# Antibody mutations at the surface of an ASCH domain

The target is an ASCH domain-containing protein. Its binding site spans helices, strands and loops, mixing many acidic side chains with aromatic and aliphatic patches.

Target sequence: MTPQEMWNIYKQINPSIGDEIDAWAFGVEADLLADLVLRGEKTATASAYDLYTVEDEPLPQEGTFDVILDSQNQAVCIVEITKVSVQPFHQVSVDHAFKEGEGDKSLAYWRQVHEEFFTEWLEEAGLTFTPDSKVVLEEFRKVYPL

Starting antibody Fv: VH: DVQLQESGPSLVKPSQTLSLTCSVTGDKKKVYKYSWIRKFPGNRLEYMGYVNIQIKIHYNPSLKSRISITRDTSKNQYYLDLNSVTTEDTATYYCANSKNDYWGQGTLVTVSA VL: DIVLTQSPATLSVTPGNSVSLSCRASQSISKNLHWYQQKSHESPRLLIKAASELMSGIPSRFSGSGSGTDFTLSINSVETEDFGMYFCQQNQSSIKTFGGGTKLEIK

The predicted pose of the binder on its target:
């Protein structure tokens, strides 16, 4: 199913979502993470705040809808962004780590994995990752399929 | 100082996959939102999609599921795959950094039987 | 999709004269508009970002103005190296769109 096909189906249920489609895949483990979202085990994600400025990207916004893709660019589901916050990495909560749905869902696992990714990605941009580095936390819910 | 170079076939048959590579040199910071843009005969430009440092991939929905953009950070290379091409995909294909003062020279791809 | 409409499609000018190129957006894009120049057999070159910010190395005879839906690229005293295509591009959405272009040609 293409993103356009899935969007059109969901628009019949929620006519307010408009015609602009934002479709994307997780950059790592795209099939695994998309499946976790589809099953309701993953309801949050995190990104590095400083990279939005480096890449000239707007921050995610609450109330927007995204099509989640698999590794073959097929639409898996549609999510609504329900909460966006920015805070230091060391302040990320046990509750957020659980909502990310990855591994054993523990904060320790979440910190180990994301410290590695954010260190690598910030270094590629000429920046240094520390526990004080800001992260963008998104919460979302799957709205389609129902 | 940053240089981008597109490479790949200049001729592709209908229904095949078009595969292009963008090689980036001179980018010491590896500042890393690279985009694919194409220019059709008749001078219409189309933004195809991009991949960023956080490995979020954004595609133009008009290309439907035909497009795939990937990267290899160890080689500093970016890849475009466009599946099931038709003669309407004949264009000059460019890679560019997204803040955009650096563009590749472009590569003309003709889709013809 | 945010549609960008450029006018005129073709503009013929004698070197030394001044011109203005229009770009109109189908909805407000604030100042999120870029201008590109593309000469024959060359890649596009960014002239102006964010409606009015002139890029380093671009001659001061180029300027940009506007916000919301109406934007203008101005070239004061056109030189022979200025002939070619000019495109506007919106940077409001994740997937950017281009205008149809204006061809600047010698009169």
């Amino acid at each position: 199913m293409t993103p356009q096909e899935m969007w059109n189906i969901y628009k019949q249920i929620n006519p307010s979502i408009g015609d602009e489609i934002d479709a994307w895949a997780f950059g790592v483990e795209a099939d695994l993470l998309a499946d976790l979202v589809l099953r309701g085990e993953k309801t949050a994600t995190a990104s590095a705040y400083d990279l939005y400025t480096v890449e000239d990207e707007p921050l995610p916004q609450e109330g927007t809808f995204d099509v989640i893709l698999d590794s073959q660019n097929q639409a898996v589901c549609i999510v609504e962004i329900t909460k966006v916050s920015v805070q230091p990495f060391h302040q990320v909560s046990v509750d957020h780590a659980f909502k990310e749905g990855e591994g054993d869902k523990s904060l320790a696992y979440w910190r180990q994995v994301h410290e590695e990714f954010f260190t690598e990605w910030l270094e590629e941009a000429g920046l240094t990752f520390t526990p004080d580095s800001k992260v963008v936390l998104e919460e979302f819910r799957k709205v389609y399929p129902l | 100082d940053v240089q981008l170079q597109e490479s790949g076939p200049s001729l592709v048959k209908p229904s095949q996959t078009l595969s292009l590579t963008c090689s980036v040199t001179g980018d010491k910071k590896k500042v890393y939102k690279y985009s694919w843009i194409r220019k059709f005969p008749g001078n219409r430009l189309e933004y195809m999609g991009y991949v960023n440092i956080q490995i979020k991939i954004h595609y133009n929905p008009s290309l439907k599921s035909r497009i795939s953009i990937t990267r290899d950070t160890s080689k500093n290379q970016y890849y475009l795959d466009l599946n099931s091409v038709t003669t309407e995909d004949t264009a000059t294909y460019y890679c560019a950094n997204s803040k955009n003062d650096y563009w590749g020279q472009g590569t003309l791809v003709t889709v013809s039987a | 999709d945010i549609v960008l409409t450029q006018s005129p499609a073709t503009l013929s000018v004698t070197p030394g004269n001044s011109v203005s190129l229009s770009c109109r957006a189908s909805q407000s894009i604030s100042k999120n508009l870029h201008w590109y120049q593309q000469k024959s057999h060359e890649s596009p070159r960014l002239l102006i970002k964010a409606a009015s910010e002139l890029m380093s190395g671009i001659p001061s005879r180029f300027s940009g103005s506007g916000s919301g839906t109406d934007f203008t690229l101005s070239i004061n005293s056109v030189e022979t190296e200025d002939f070619g295509m000019y495109f506007c591009q919106q940077n409001q959405s994740s997937i950017k769109t281009f205008g149809g272009g204006t061809k600047l040609e010698i009169k």

HC and LC mark the binder's heavy and light chains, each numbered sequentially rather than by an antibody convention. All structures and binding outcomes here come from computation, not measurement.

In the starting model, CDR-H2 supplies much of the interface, running from target L51 and W121 past W24 to L69 and N73. HC K33, HC K56 and HC R71 form salt bridges with target E57, E138 and E124, respectively. This design is the first running best.

## 1. HC I53R

Problem: What happens when HC I53R puts a long, positive side chain into CDR-H2?

Solution: The mutant is a poorer predicted binder, so the starting design stays. HC I53 rests against target L51, E55, W121 and A125, and its backbone hydrogen-bonds to E55. With arginine, the complex cannot be modelled reliably. Despite the nearby acid, this largely nonpolar patch probably suits a compact hydrophobic residue better.

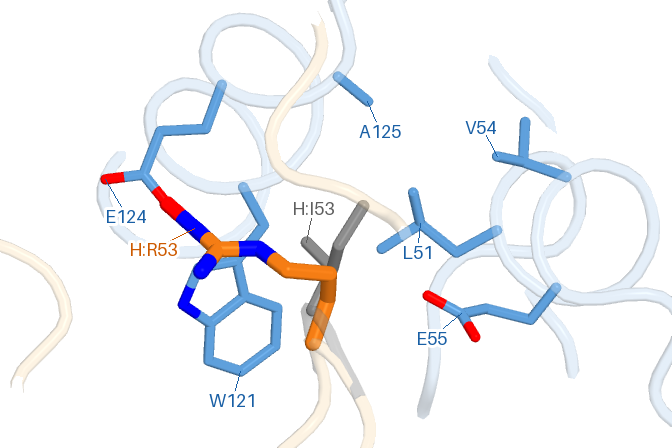
HC I53R near target L51, E55, W121 and A125, with the old side chain gray, the new one orange and target residues blue. Throughout, dashed lines are the polar contacts of just the one model drawn; only those that persist from model to model count as bonds in the text.

## 2. LC S93R

Problem: How does the design respond to LC S93R, which replaces a small CDR-L3 serine with arginine?

Solution: It becomes a better predicted binder, and the mutation is carried forward. Serine's hydrogen bond to target E20 gives way to glancing contacts with E20, D22 and T64. Elsewhere, HC I55 meets target V28, while HC I57 and HC Y59 gain backbone-to-backbone hydrogen bonds with target A25 and A23. Positive charge near the acids may help CDR-H2 settle along this target strand.

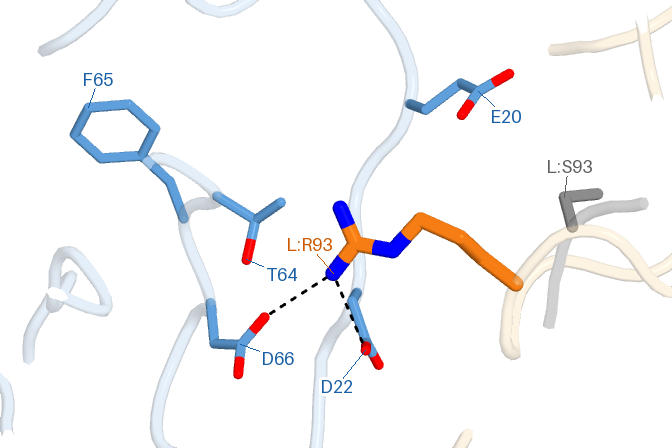
LC S93R beside target E20, D22 and T64.

## 3. HC N52K

Problem: HC N52K exchanges a neutral CDR-H2 amide for lysine. What follows?

Solution: A much poorer predicted binder results, and the mutation is dropped. HC N52 has no consistent target contact in the running best, yet the mutant has no dependable placement. Contacts do not explain this loss; asparagine may support the loop's shape.

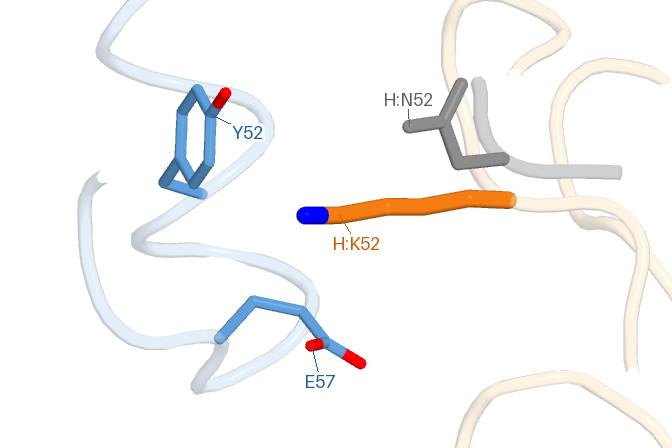
HC N52K with target Y52 and E57.

## 4. HC Y59F

Problem: What is the effect of removing a CDR-H2 hydroxyl through HC Y59F?

Solution: This mutant is a far poorer predicted binder, so tyrosine stays. HC Y59 lies against target L69 and N73 while its backbone pairs with A23. Phenylalanine keeps the ring but yields no trustworthy complex. The hydroxyl may suit the polar surroundings of target N73, to which HC Y59 hydrogen-bonds in the starting model.

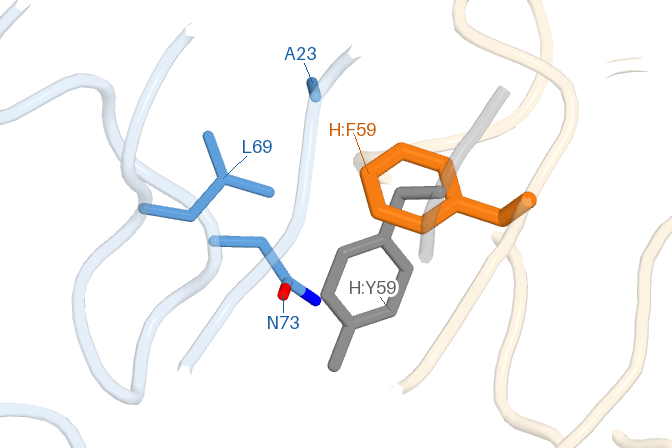
HC Y59F near target A23, L69 and N73.

## 5. HC H58S

Problem: HC H58S trades a CDR-H2 imidazole for a small hydroxyl group. How does it compare?

Solution: The trade makes a much poorer predicted binder and is not kept. HC H58 hydrogen-bonds to target D22 and leans on W24, whereas the mutant's binding geometry is uncertain. Serine is probably too short to fill both roles.

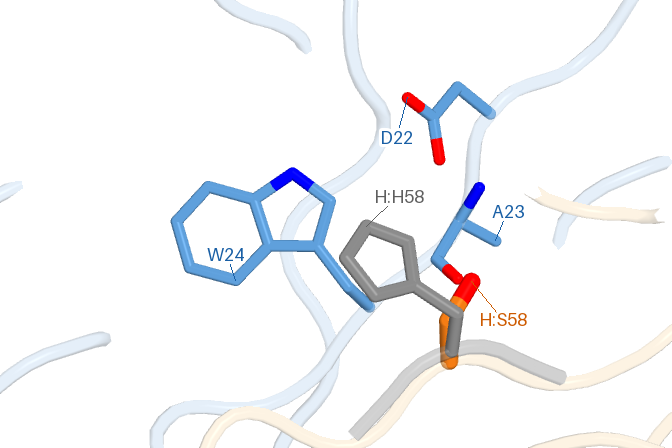
HC H58S laid onto the earlier design's pose, with target D22, A23 and W24.

## 6. HC K56P

Problem: How does HC K56P, a proline within CDR-H2, fare?

Solution: It is a far poorer predicted binder, leaving the running best unchanged. HC K56 lies along target W24 and forms a salt bridge with E138. No reliable complex emerges with proline, which lacks lysine's reach and charge and may also distort the neighboring backbone pairing.

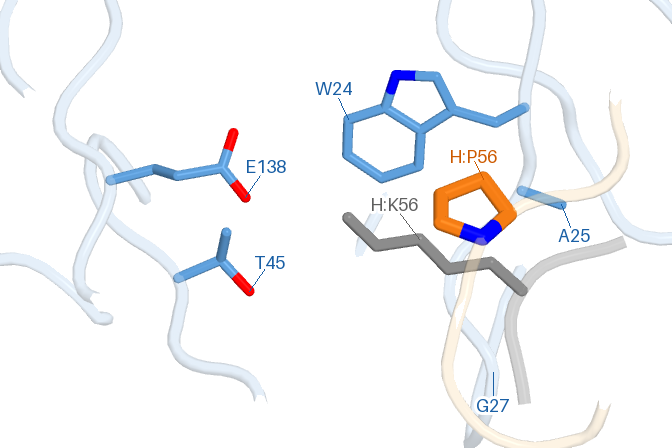
HC K56P beside target W24, T45 and E138.

## 7. HC I57Y

Problem: What does an aromatic ring do in CDR-H2 when introduced by HC I57Y?

Solution: The mutant is a poorer predicted binder and is set aside. HC I57 pairs its backbone with target A25, but tyrosine only grazes A23, W24 and A25. HC K56 also loses its packing against target W24, and HC Y59 its backbone bond to A23. A new contact between HC S98 and target E55 apparently cannot offset the loosened strand pairing.

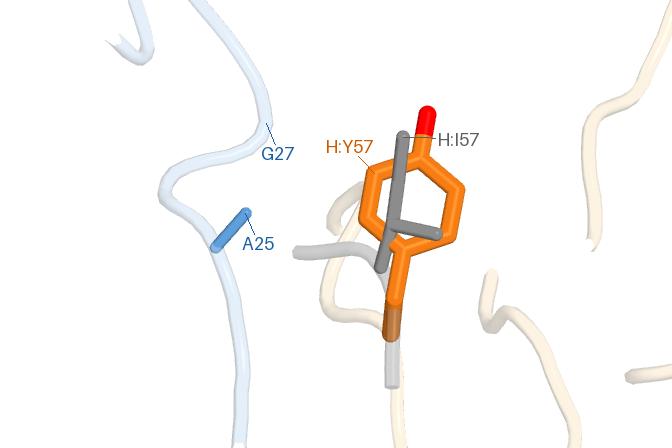
HC I57Y with target A25 and G27.

## 8. HC Q54Y

Problem: HC Q54Y replaces a flexible CDR-H2 amide with a phenol ring. What is the outcome?

Solution: The result is a much poorer predicted binder, which is discarded. HC Q54 fits against target S47, L51 and W121 and hydrogen-bonds to the backbone of A48. The mutant cannot be placed with confidence, suggesting that a large, rigid ring fits this space badly.

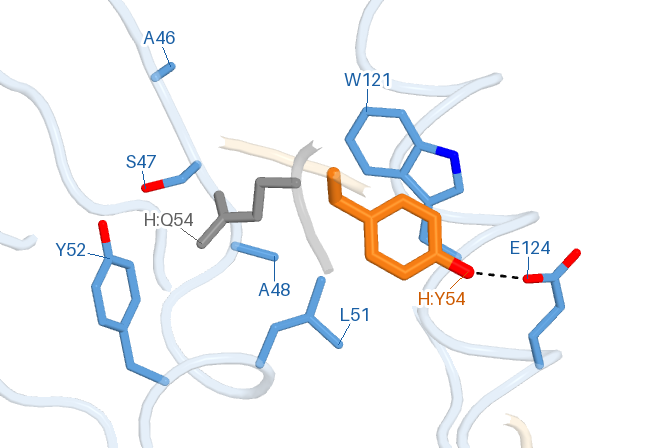
HC Q54Y among target S47, A48, L51 and W121.

## 9. HC Q54F

Problem: How does HC Q54F, with a ring but no hydroxyl, compare with the running best?

Solution: It gives a poorer predicted binder and is not retained. Phenylalanine touches target L51 and Y52, giving up glutamine's contacts with S47, A48 and W121. The binder shifts, separating HC I55 from target V28, breaking the HC I57 backbone bond to A25 and lifting HC H58 off W24. Making room for the ring seems to displace the rest of CDR-H2.

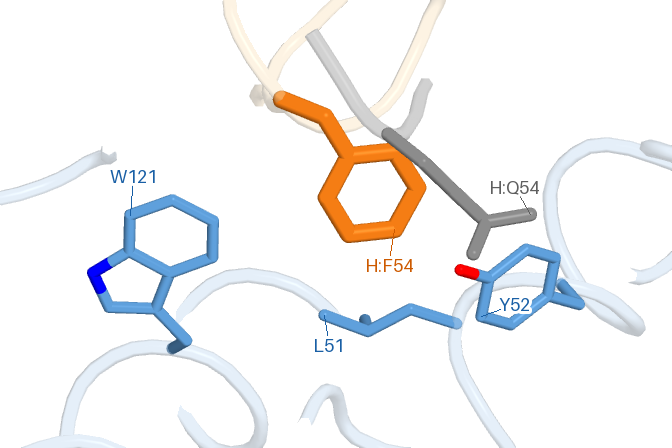
HC Q54F near target L51, Y52 and W121, with the old binder laid onto the new pose.

## 10. HC Y32P + HC Q54D

Problem: HC Y32P + HC Q54D places proline in CDR-H1 and aspartate in CDR-H2. What do they do together?

Solution: The pair makes a far better predicted binder, which becomes the running best. HC Y32 contacts target E55 and A125, whereas proline only brushes E55. HC D54 keeps just the S47 contact from glutamine's set. HC K99 gains packing against target E55 and LC K49 a salt bridge with D56, while HC I55 loses packing against G27 and V28.

Smaller side chains may let the antibody sit more favorably against these acids. Neither mutation is tested alone, so neither can take the credit.

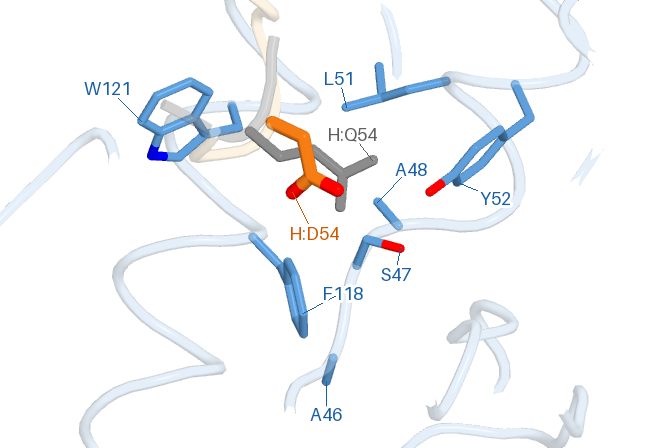
HC Q54D among target S47, A48, L51 and W121.

## 11. HC K56R

Problem: What comes of HC K56R, which swaps one positive CDR-H2 residue for another?

Solution: The mutant is a comparable predicted binder, and the running best keeps lysine. Both residues lie against target W24 and form a salt bridge with E138. Added contacts, from HC D54 to target W121 and from LC Q27 and LC R93 to target E20, bring no clear benefit. Either long, positive side chain appears to serve.

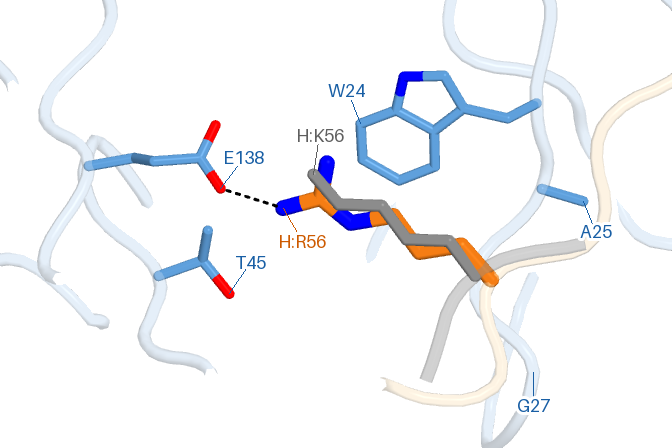
HC K56R beside target W24, T45 and E138.

## 12. HC D54F + HC Y59H

Problem: How does the design fare with two CDR-H2 mutations, HC D54F + HC Y59H?

Solution: It is a much poorer predicted binder, and both are dropped. In the running best, HC D54 touches target S47, while HC Y59 engages A23, L69 and N73. The mutant has no credible docked arrangement. Earlier mutants make both positions plausible causes, but their effects cannot be separated here.

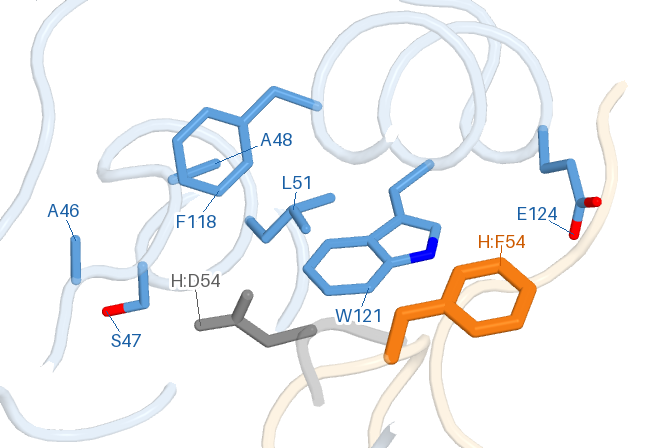
HC D54F near target S47, L51, F118 and W121.

## 13. HC I57M

Problem: HC I57M puts an unbranched hydrophobic side chain into CDR-H2. What happens?

Solution: Methionine makes a far poorer predicted binder, so isoleucine remains. HC I57 now rests on target G27 as well as pairing with A25, while the mutant's position on the target is unresolved. Isoleucine branches at its beta carbon, which may favor the extended backbone needed for pairing.

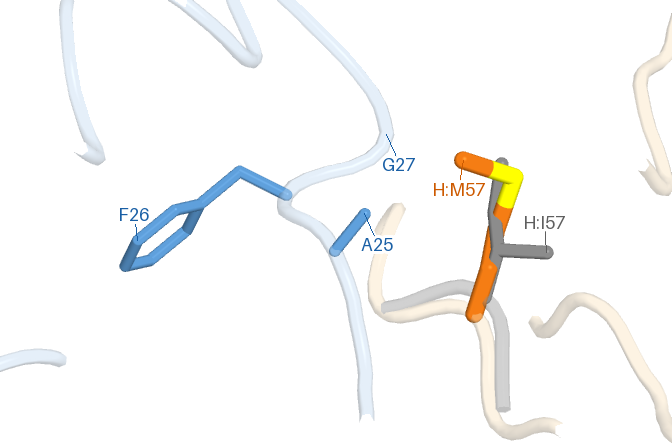
HC I57M with target A25, F26 and G27.

## 14. LC R93S

Problem: What is the effect of restoring the original CDR-L3 serine through LC R93S?

Solution: The reversion is a much poorer predicted binder, and arginine stays. LC R93 contacts target T64, whereas serine only skims E20, and HC I57 loses its packing against target G27. These small changes hardly explain so large a loss. Longer-range attraction to target E20 and D22 would fit the results in both directions.

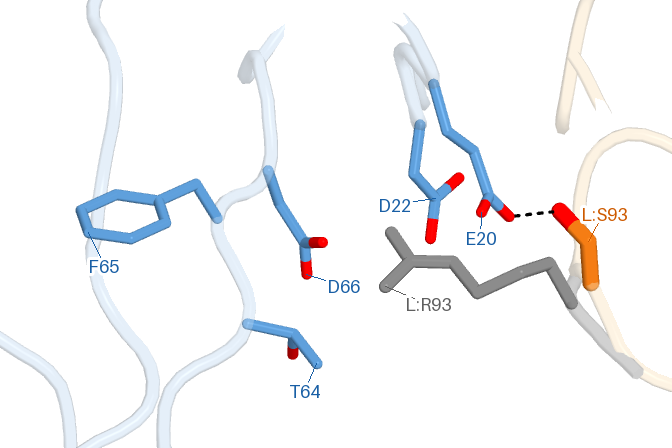
LC R93S beside target E20, D22 and T64.

## 15. HC I57L

Problem: HC I57L keeps the size of this CDR-H2 side chain but moves its branch. How does it fare?

Solution: A far poorer predicted binder results, and the running best stands. Isoleucine's contacts with target A25 and G27 give way to an unreliable model. Leucine, methionine and tyrosine all lack beta branching, which supports a role for shape near the backbone, though it does not explain why tyrosine costs least.

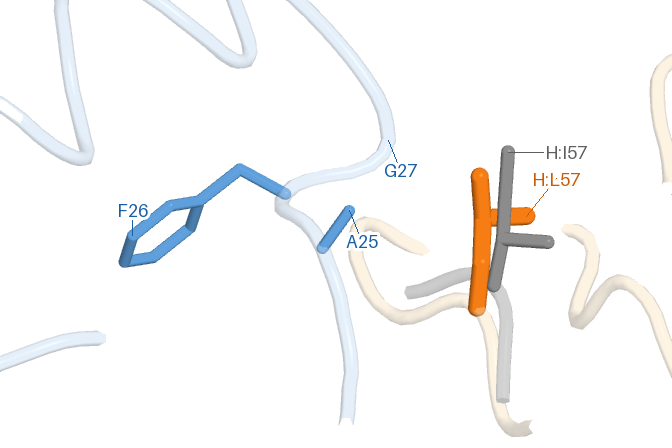
HC I57L with target A25, F26 and G27.

## 16. HC I55S

Problem: What follows when HC I55S makes a hydrophobic CDR-H2 residue small and polar?

Solution: The mutant is a better predicted binder and becomes the running best. Serine preserves isoleucine's backbone hydrogen bond to target G27 and its contact with W121, and also meets F117. HC V31 gains packing against target E55 and HC P32 against W121, while the HC K99 backbone hydrogen-bonds to E55. Less bulk probably lets the neighboring loops approach more closely.

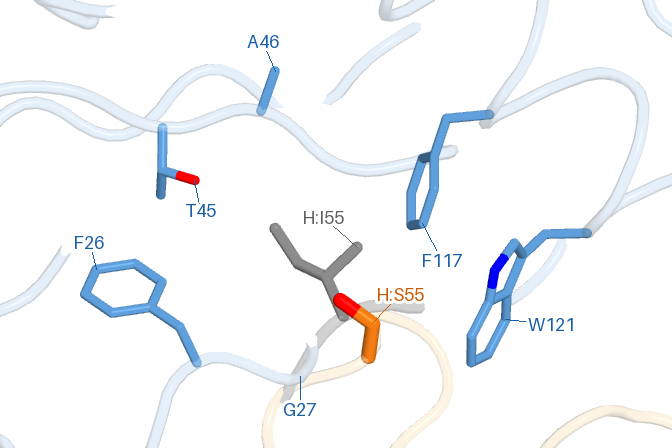
HC I55S near target G27, F117 and W121.

## The resulting design

The overall best carries HC Y32P + HC Q54D + HC I55S + LC S93R. It is a far better predicted binder than the start, with a confidently modelled interface.

Final sequences: VH: DVQLQESGPSLVKPSQTLSLTCSVTGDKKKVPKYSWIRKFPGNRLEYMGYVNIDSKIHYNPSLKSRISITRDTSKNQYYLDLNSVTTEDTATYYCANSKNDYWGQGTLVTVSA VL: DIVLTQSPATLSVTPGNSVSLSCRASQSISKNLHWYQQKSHESPRLLIKAASELMSGIPSRFSGSGSGTDFTLSINSVETEDFGMYFCQQNQRSIKTFGGGTKLEIK

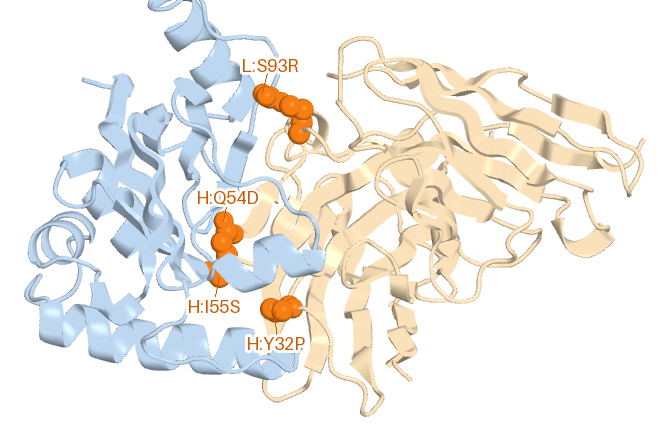
The whole final complex, with the target pale blue, the binder pale orange and side chains that differ from the start as orange spheres.

## What this target wants

The predictions favor a CDR-H2 whose backbone pairs with the target, joining HC S55, I57 and Y59 to target G27, A25 and A23. Along this stretch they prefer a small residue at HC 55, lysine or arginine at HC 56 for target W24 and E138, isoleucine at HC 57, histidine at HC 58 and tyrosine at HC 59.

Near target L51, they favor hydrophobic HC I53 and the compact combination of HC P32 with HC D54. That aspartate ends up close to the like-charged target E138, so its size may matter more than its charge.

Around this core, the models favor positive residues facing target acids: LC R93 near E20, HC K33 and LC K96 at E57, HC K99 and LC K49 at D56, and HC R71 at E124. Of these, only LC R93 is tested by mutation.

Added charge needs the right position, however, and the predictions argue against lysine at HC 52 or arginine at HC 53. They also disfavor aromatic rings at HC 54, proline at HC 56, serine at HC 58 or LC 93, and even conservative replacements at HC 57 and HC 59.